Engineer: The target is acyl carrier protein from Bacteroidota: MDNKKLKETIISVVEDFFEDELEIEFDKSVTDCKLFGGDGPLDSMSLVTLLVNLEEVIEDEFNISLVLANEKAMSRRTSPFSRLNYLIDFILEEIQNSNEK

The starting antibody Fv, numbered sequentially along each chain, is: VH: QVQLLESGGKLVKPGGSLRLSCAASGFTFSDHHMIWIRQAPGKGLEWISYIKRDSSRIIYADSLMGRFTISRDNAKNSLYLQMNSLRTEDTAVYYCARIGPLPISPNFSALVPDHWGQGTLVTVSS VL: DIVMTQSPLSLPVTPGEPASISCRSSQSLDATDTLTLLEWYLQKPGQSPQLLIYLASRRFSGVPDRFSGSGSGTDFTLKISRVEAEDAGVYYCMQMLQGPYTFGGGTKVEIK

Predicted structure:
């Protein structure tokens, strides 16, 4: 598994979603940018849409089936989706846990 | 200094074709999405088309019915609009505009039309 | 398509007096809880349009603070606190939530 390629893919999906769906861009040099919660640009509906897009792209490019938009993750007060670097780390962990089975 | 200069507008007969150009300077053209807008004489503004900075996403107004094609050449800092099967209702001043990042917060910027060219007049008449 | 409706169509104003322009959209322009994708433009006589306000309420760089935008959802207002002679022209609202992107019909501000 090429974690560098996976990270680059995640950032690209987030970038395209923000530009194409929300008409905003973020500074790609800063992975500690806020996504969901507080003053972040995503709300619950846009977050779910982004997560589904990520699931689809990851399956297509890496042949890994993930469910990121699940009730457990969505109901947390400290969401793994609150910042870009947290989102990247969460996806890497989910892939790692899937492979260890 | 951001500059956008449209050219190519002229008198054309109905059914004819015309290619408009928009020359960009004073900014990194390849970093910006671009749009075309038109304004018929004495009328309001009408958005025509959008092209992403890498051309991977293109959107047209439904009213064009597939007659117009937007394109760009980032190496030449140029935006184009190919207009075919022209009709008298296509008579307008045609503007290009760049989509610029404008600040929202430290990490995010809004993508909105922030600079417009001066326009080029297309007249479609028998 | 999202229909943008402006009122009034024409607004004569004495210099120094306030002006208020309304824009209504056929559906909400809130892309998220914090992002409302509405702009205001001014087209002065003989000129191309220039950006005044983005995200419903943010002034573009160089726009005087006598211009203010407000609203969310479907109802938006542009206010000029004290109109000056150079404010004459046609004001347009525009939505960028959904392609095709659409403009309001314009409000012509005339100085009397």
């Amino acid at each position: 598994m090429d974690n560098k390629k996976l990270k680059e893919t995640i950032i690209s999906v987030v970038e395209d979603f923000f530009e194409d769906e929300l008409e905003i861009e973020f500074d790609k040099s800063v992975t500690d940018c806020k996504l969901f919660g507080g003053d972040g640009p995503l709300d619950s509906m846009s977050l779910v849409t982004l997560l589904v897009n990520l699931e689809e792209v990851i399956e297509d490019e890496f042949n890994i089936s993930l469910v990121l938009a699940n009730e457990k993750a969505m109901s947390r007060r400290t969401s793994p989706f609150s910042r870009l670097n947290y989102l990247i780390d969460f996806i890497l962990e989910e892939i790692q846990n899937s492979n260890e089975k | 200094q951001v500059q956008l200069l449209e050219s190519g507008g002229k008198l054309v007969k109905p059914g004819g074709s015309l290619r408009l150009s928009c020359a960009a300077s004073g900014f990194t053209f390849s970093d910006h999405h671009m749009i075309w807008i038109r304004q018929a004489p004495g009328k309001g503004l009408e958005w025509i088309s959008y092209i992403k900075r890498d051309s991977s996403r293109i959107i047209y107004a439904d009213s064009l019915m597939g007659r117009f094609t937007i394109s760009r050449d980032n190496a030449k800092n140029s935006l184009y609009l190919q207009m075919n099967s022209l009709r008298t209702e296509d008579t307008a001043v045609y503007y290009c505009a760049r989509i610029g990042p404008l600040p929202i917060s430290p990490n995010f910027s809004a993508l909105v039309p922030d600079h417009w060219g001066q326009g080029t007049l297309v007249t479609v008449s028998s | 398509d999202i229909v943008m409706t402006q009122s009034p169509l024409s607004l004569p104003v004495t210099p120094g007096e306030p002006a208020s322009i309304s824009c209504r959209s056929s559906q909400s322009l809130d892309a998220t809880d914090t992002l409302t994708l509405l702009e205001w433009y001014l087209q002065k006589p003989g000129q191309s349009p220039q950006l005044l306000i983005y995200l419903a309420s943010r002034r573009f760089s160089g726009v005087p603070d006598r211009f203010s935008g407000s609203g969310s959802g479907t109802d938006f207002t542009l206010k000029i606190s004290r109109v000056e002679a150079e404010d004459a022209g046609v004001y347009y609202c525009m939505q960028m939530l959904q392609g095709p992107y659409t403009f309001g019909g314009g409000t012509k501000v005339e100085i009397k």

Analyst: All structures and binding outcomes discussed here are computed rather than measured.

Engineer: With H: and L: marking the antibody's heavy and light chains, and target residues unprefixed, what does H:R53L do?

Analyst: It is predicted to be deleterious. H:Arg53 in CDR-H2 forms a salt bridge with Glu19, whereas leucine finds no lasting partner. New contacts from H:Arg57 to Asp20 and from L:Met96 to Glu23 apparently cannot make up for the lost charge, so the starting design remains the running best.

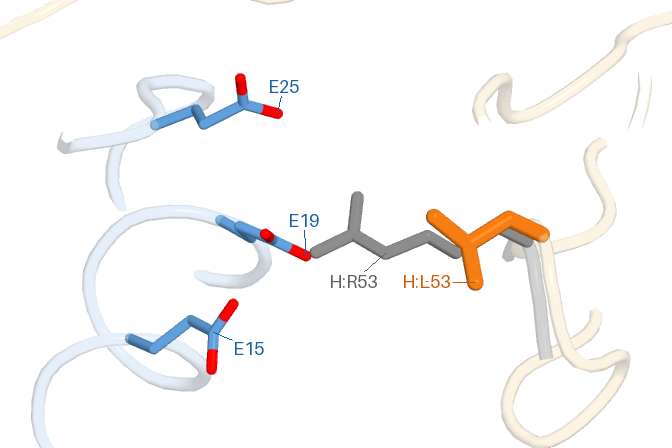
H:R53L near Glu15, Glu19 and Glu25, with the old side chain gray, the new one orange and target residues blue. Throughout, dashed lines are the polar contacts of just the one model drawn; some don't hold up in repeat predictions, and the text doesn't count them.

Engineer: What about H:S109I/L:T34I?

Analyst: That variant comes out far behind in the prediction. H:Ile109 keeps serine's backbone hydrogen bond with Glu25, and L:Ile34 rests against Pro41, which threonine only grazes. H:Pro101 loses Glu25, while H:Arg53 gains a salt bridge to it. These modest shifts don't explain so large a drop.

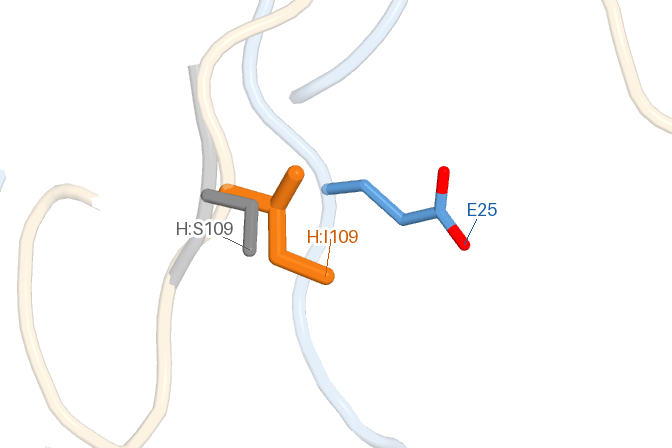
H:S109I beside the target's Glu25.

Engineer: How does H:L111I/L:L35F fare?

Analyst: It is expected to reduce affinity sharply. H:Leu111 in CDR-H3 lies against Glu19, Glu23, Ile24 and Glu25, and L:Leu35 in CDR-L1 covers Leu22 and Ile24. The mutated antibody cannot be placed reliably on the target. Branching near the backbone or a bulkier ring might spoil the fit, but either mutation could be responsible.

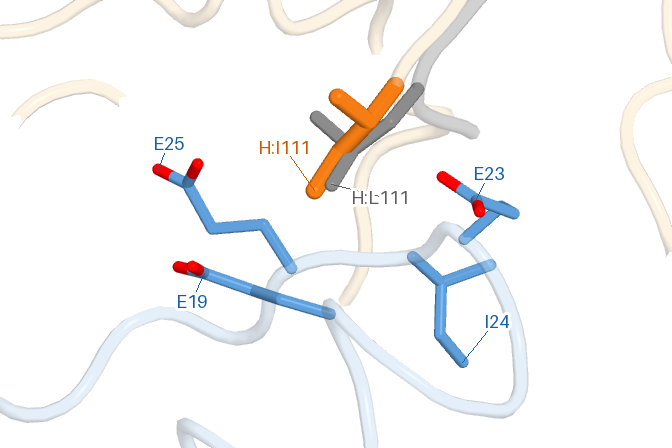
H:L111I with Glu19, Glu23, Ile24 and Glu25 of the target.

Engineer: And H:P101R?

Analyst: This mutation is predicted to boost binding, and it joins the running best. Proline in CDR-H3 simply leans on Glu25; arginine keeps that contact and adds a salt bridge. H:Arg53 also pairs with Glu25, although H:Phe108 loses touch with Lys34. The gain plausibly comes from giving an acidic side chain positive partners.

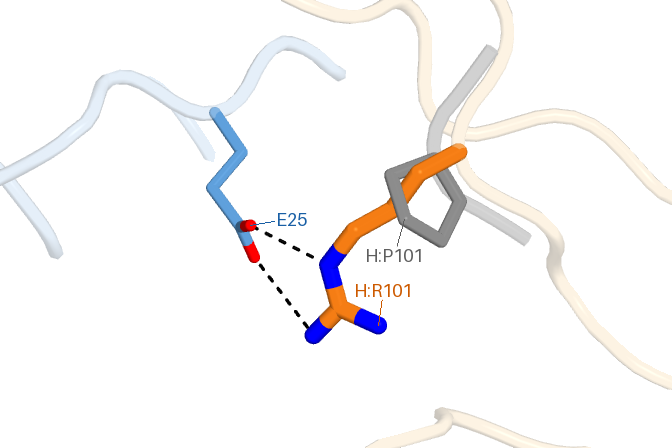
H:P101R next to the target's Glu25.

Engineer: From there, what happens with H:R101L/H:F108V?

Analyst: The pair is predicted to diminish binding. H:Leu101 still touches Glu25 but cannot form the salt bridge. H:Phe108 spans a hydrophobic patch of Phe18, Ile24, Phe26 and Pro41, of which the smaller valine reaches only Ile24. Both losses probably matter, though their shares can't be separated.

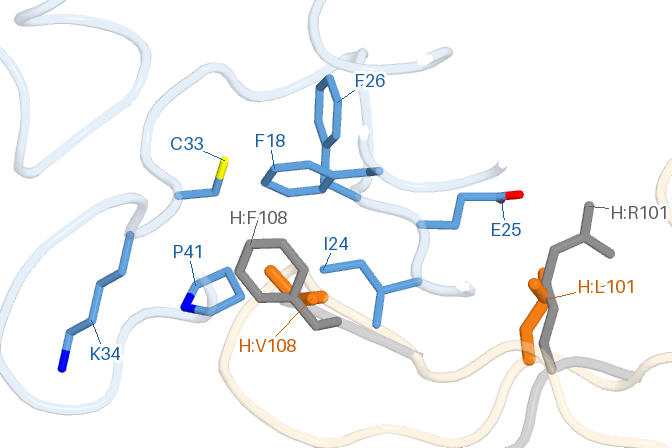
H:R101L/H:F108V among target residues including Phe18, Ile24, Glu25, Phe26 and Pro41.

Engineer: What does L:M96R do?

Analyst: It is predicted to be neutral, so it isn't carried forward. Methionine and arginine alike only brush Glu23 from CDR-L3, while elsewhere H:Arg57 gains a salt bridge with Asp20. Positive charge merely near an acidic residue seems not to be enough.

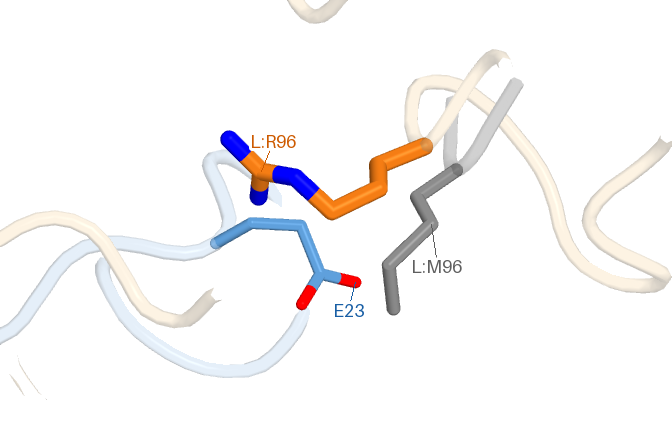
L:M96R near the target's Glu23.

Engineer: And in the combination L:T32H/L:M96R?

Analyst: That is predicted to be strongly deleterious. L:Thr32 hydrogen-bonds to the Pro41 backbone and sits against Leu22 and Asp43. Histidine makes only glancing contact, and neighboring L:Asp33 loses its hold on Asp43. L:Arg96 stays marginal, and since it is neutral alone, the histidine is the likelier cause.

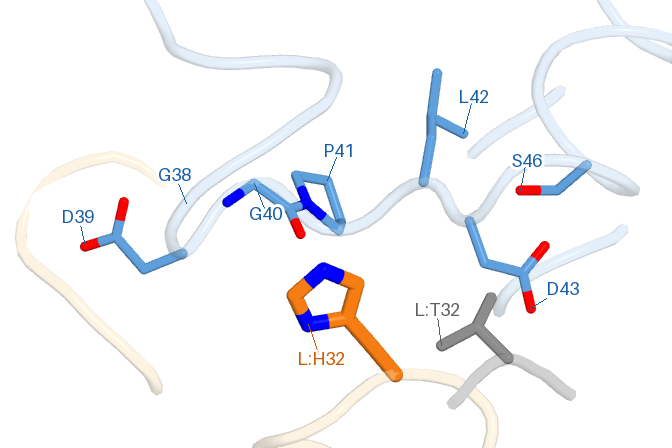
L:T32H by the target stretch from Gly38 to Asp43, with Ser46.

Engineer: How about H:R101N/L:L35W?

Analyst: In the prediction it comes out well behind the running best. H:Asn101 replaces the salt bridge to Glu25 with a hydrogen bond, and H:Arg53 loses its bridge there too. L:Trp35 keeps Ile24 but trades Leu22 for Pro41. Weaker charge pairing and the bulky indole may both contribute.

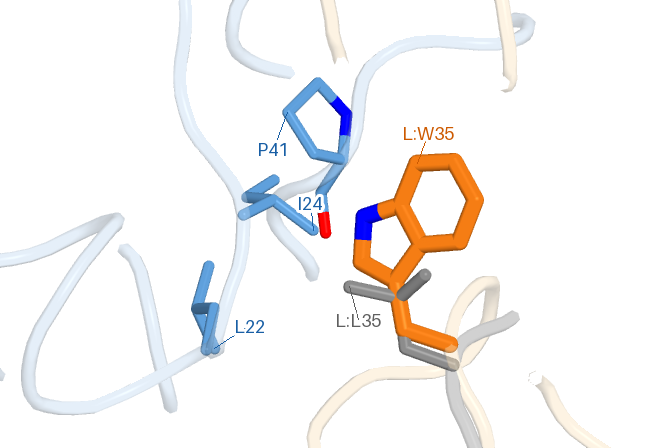
L:L35W with the target's Leu22, Ile24 and Pro41.

Engineer: What is the outcome for H:F108L/L:A31F?

Analyst: It is expected to reduce affinity, and the antibody is modelled in a different pose. H:Leu108 leaves the Phe18 patch for Ile64, Leu66 and Ile95. Where L:Ala31 skims Leu22, phenylalanine meets Leu6, Phe62, Ile64 and Ile95. With the interface relocated, this says little about leucine in the original patch.

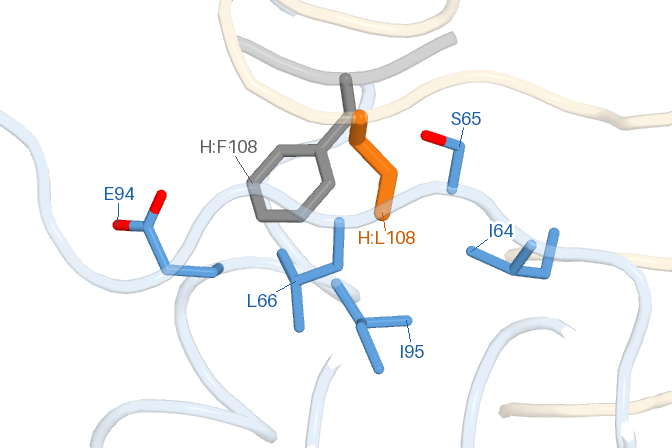
H:F108L near Ile64, Leu66 and Ile95, with the earlier antibody overlaid on the variant's pose.

Engineer: And for H:F108L/L:M96R?

Analyst: This pair is predicted to be beneficial, and both mutations enter the running best. H:Leu108 covers Phe18, Ile24, Phe26 and Pro41, as phenylalanine does, while L:Arg96 still hardly reaches Glu23. H:Asn107 exchanges its Cys33 contact for a hydrogen bond to the Asp32 backbone, and H:Arg57 pairs with Asp20 as H:Lys52 releases Asp16. Because L:M96R alone is neutral, leucine may help by letting the loop settle, though it could need the arginine alongside.

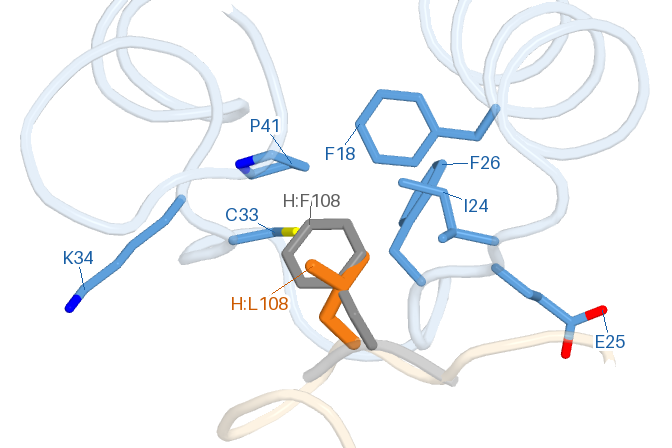
H:F108L amid target residues including Phe18, Ile24, Phe26 and Pro41.

Engineer: What does H:I104Q/H:A110N do on that background?

Analyst: It is predicted to diminish binding severely, and no dependable pose emerges. H:Ile104 rests on Ile24, and H:Ala110 lies just at the edge of Glu23 and Ile24. Polar amides may be costly to bury around that hydrophobic isoleucine, or asparagine may lack room.

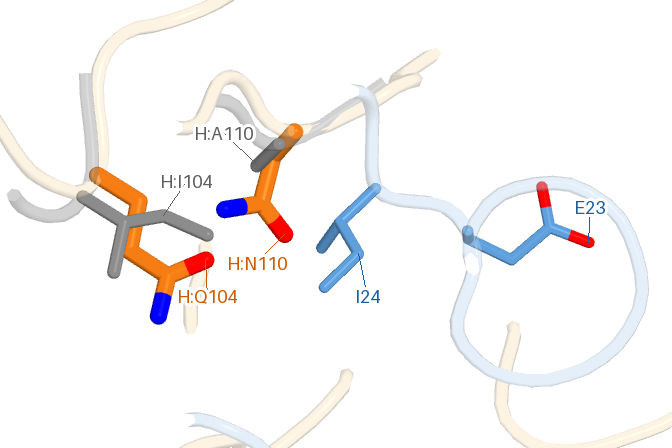
H:I104Q/H:A110N beside the target's Glu23 and Ile24.

Engineer: How does H:I104F/H:L111F compare?

Analyst: It comes out ahead in the prediction and becomes the running best. H:Phe104 stays on Ile24, and H:Phe111 retains leucine's contacts with Glu19, Glu23, Ile24 and Glu25, including the backbone hydrogen bond to Glu23. H:Leu108 shifts from Ile24 to Cys33, and L:Thr32 loses Leu22. The rings gain no new partners, so one or both may simply fill the space more completely.

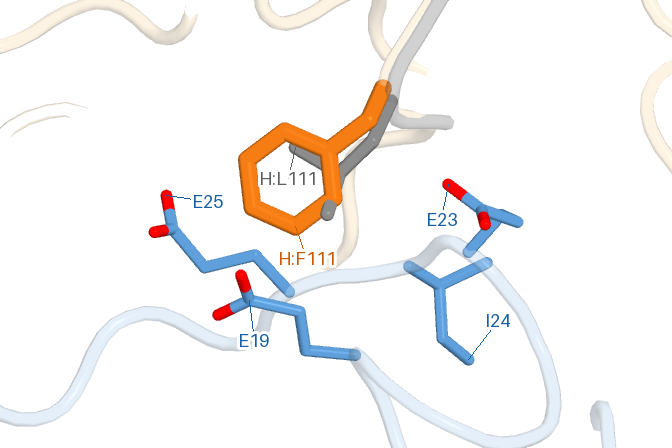
H:L111F against the target's Glu19, Glu23, Ile24 and Glu25.

Engineer: What about two tyrosines, H:L108Y/L:L35Y?

Analyst: They are predicted to be deleterious. H:Tyr108 hydrogen-bonds to the Lys34 backbone and swaps Cys33 for Ile24, while L:Tyr35 bonds to the Leu22 backbone but gives up Pro41. Meanwhile H:Asn107 loses Val30 and its bond to Asp32, and L:Thr34 loses Asp39. The added hydrogen bonds seem not to repay the disturbance to neighboring residues.

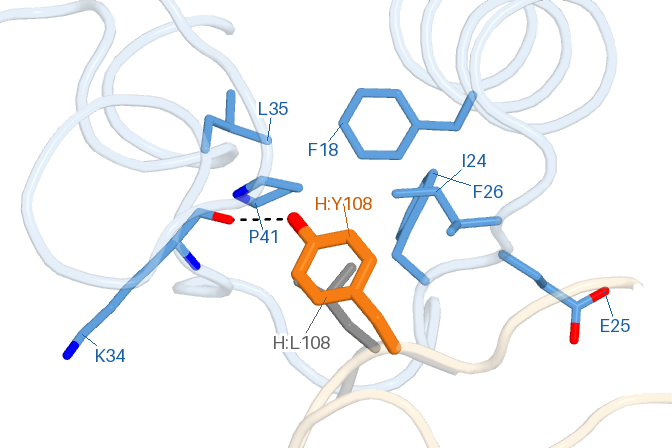
H:L108Y with target residues including Phe18, Ile24, Phe26, Lys34 and Pro41.

Engineer: And the single mutation H:N107L?

Analyst: It is expected to reduce affinity greatly. Leucine preserves the main-chain hydrogen bond with Asp27 and touches Val30, Asp32 and Cys33, but its side chain cannot reproduce asparagine's hydrogen bond to the Asp32 backbone. That suggests this target loop needs a polar partner more than extra hydrophobic contact.

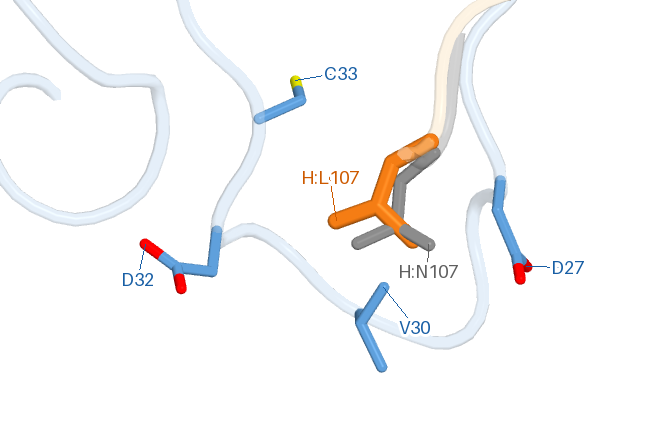
H:N107L beside the target's Asp27, Val30, Asp32 and Cys33.

Engineer: What happens with L:T32P/L:L35E?

Analyst: The variant comes out far behind in the prediction, without a trustworthy bound arrangement. Proline cannot donate the hydrogen bond that L:Thr32 gives the Pro41 backbone. Glutamate would put a negative charge where L:Leu35 meets Leu22, Ile24 and Pro41, on an already acidic target. Either could account for the result.

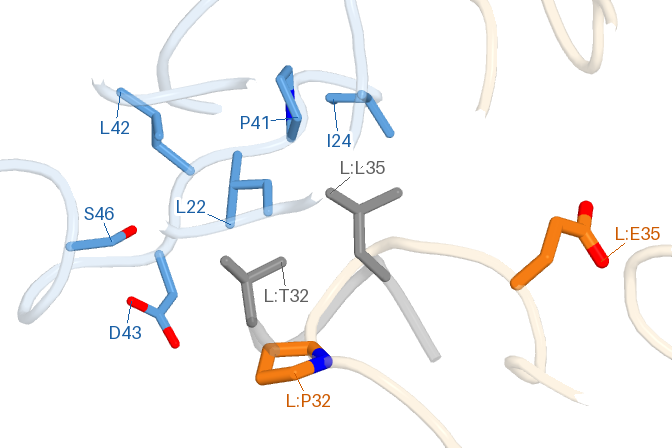
L:T32P/L:L35E near target residues including Leu22, Ile24, Pro41 and Asp43.

Engineer: How does H:L108E/L:T34V fare?

Analyst: It is predicted to be highly deleterious. H:Glu108 keeps Phe26 and Pro41 but loses Phe18 and Cys33. L:Val34 touches Pro41 in place of threonine's Asp39 contact and hydrogen bond to the Gly40 backbone, and H:Phe104 moves from Ile24 to Pro41. A carboxylate in a hydrophobic patch and a missing hydroxyl are both plausible costs.

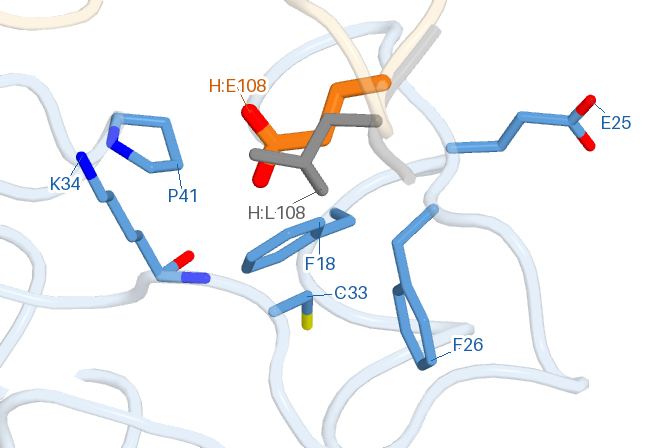
H:L108E among target residues including Phe18, Phe26, Cys33 and Pro41.

Engineer: And H:F111K/L:R96Y?

Analyst: That pair is predicted to diminish binding, so the running best stands. H:Lys111 keeps the contacts with Glu19, Glu23 and Ile24 and turns the Glu25 contact into a salt bridge, while L:Tyr96 meets Glu23 more fully than arginine does. The contacts alone don't explain the loss, though lysine may fill the space less well than a ring.

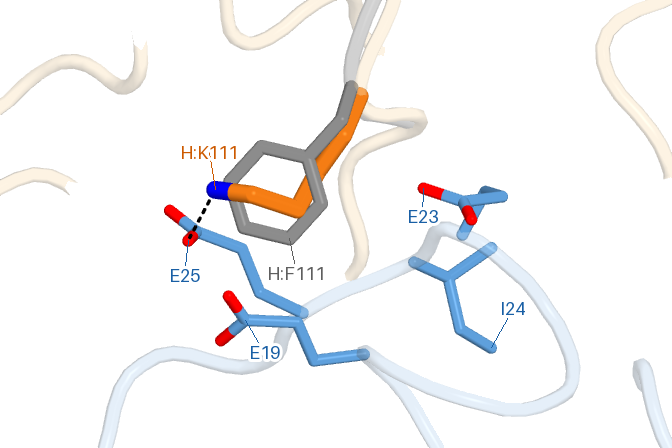
H:F111K with the target's Glu19, Glu23, Ile24 and Glu25.

Engineer: Which design is best overall?

Analyst: The one carrying H:P101R/H:I104F/H:F108L/H:L111F/L:M96R, which comes out far ahead of the start in the prediction and has a confidently modelled interface. Its sequence is: VH: QVQLLESGGKLVKPGGSLRLSCAASGFTFSDHHMIWIRQAPGKGLEWISYIKRDSSRIIYADSLMGRFTISRDNAKNSLYLQMNSLRTEDTAVYYCARIGRLPFSPNLSAFVPDHWGQGTLVTVSS VL: DIVMTQSPLSLPVTPGEPASISCRSSQSLDATDTLTLLEWYLQKPGQSPQLLIYLASRRFSGVPDRFSGSGSGTDFTLKISRVEAEDAGVYYCMQRLQGPYTFGGGTKVEIK

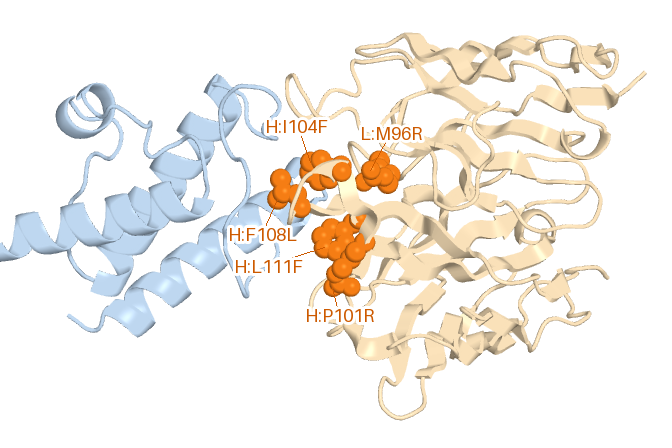
The whole final complex, with the target pale blue, the antibody pale orange and side chains that differ from the start as orange spheres.

Engineer: What does this target want from a binder?

Analyst: The predictions favor a CDR-H3 that pairs its backbone with Glu23, Glu25 and Asp27, through H:Phe111, H:Ser109 and H:Asn107. Around that pairing they favor hydrophobic side chains: H:Phe104 and H:Phe111 together on Ile24, H:Leu108 against Phe18, Phe26, Cys33 and Pro41, and L:Leu35 over Leu22, Ile24 and Pro41.

They also favor positive charges that reach an acidic partner, with H:Arg101 on Glu25, H:Arg53 on Glu15 and H:Lys52 on Glu19 in the final model. Small polar side chains suit the target's loops, where H:Asn107, L:Thr32 and L:Thr34 hydrogen-bond to the backbones of Asp32, Pro41 and Gly40.

The clearest things to avoid are leucines in place of H:Arg53 or H:Asn107. Paired mutations, where blame is less certain, also argue against polar or charged side chains at the hydrophobic positions, an undersized residue at H:108, aromatic rings at L:35, and giving up H:Arg101 or either of those threonines.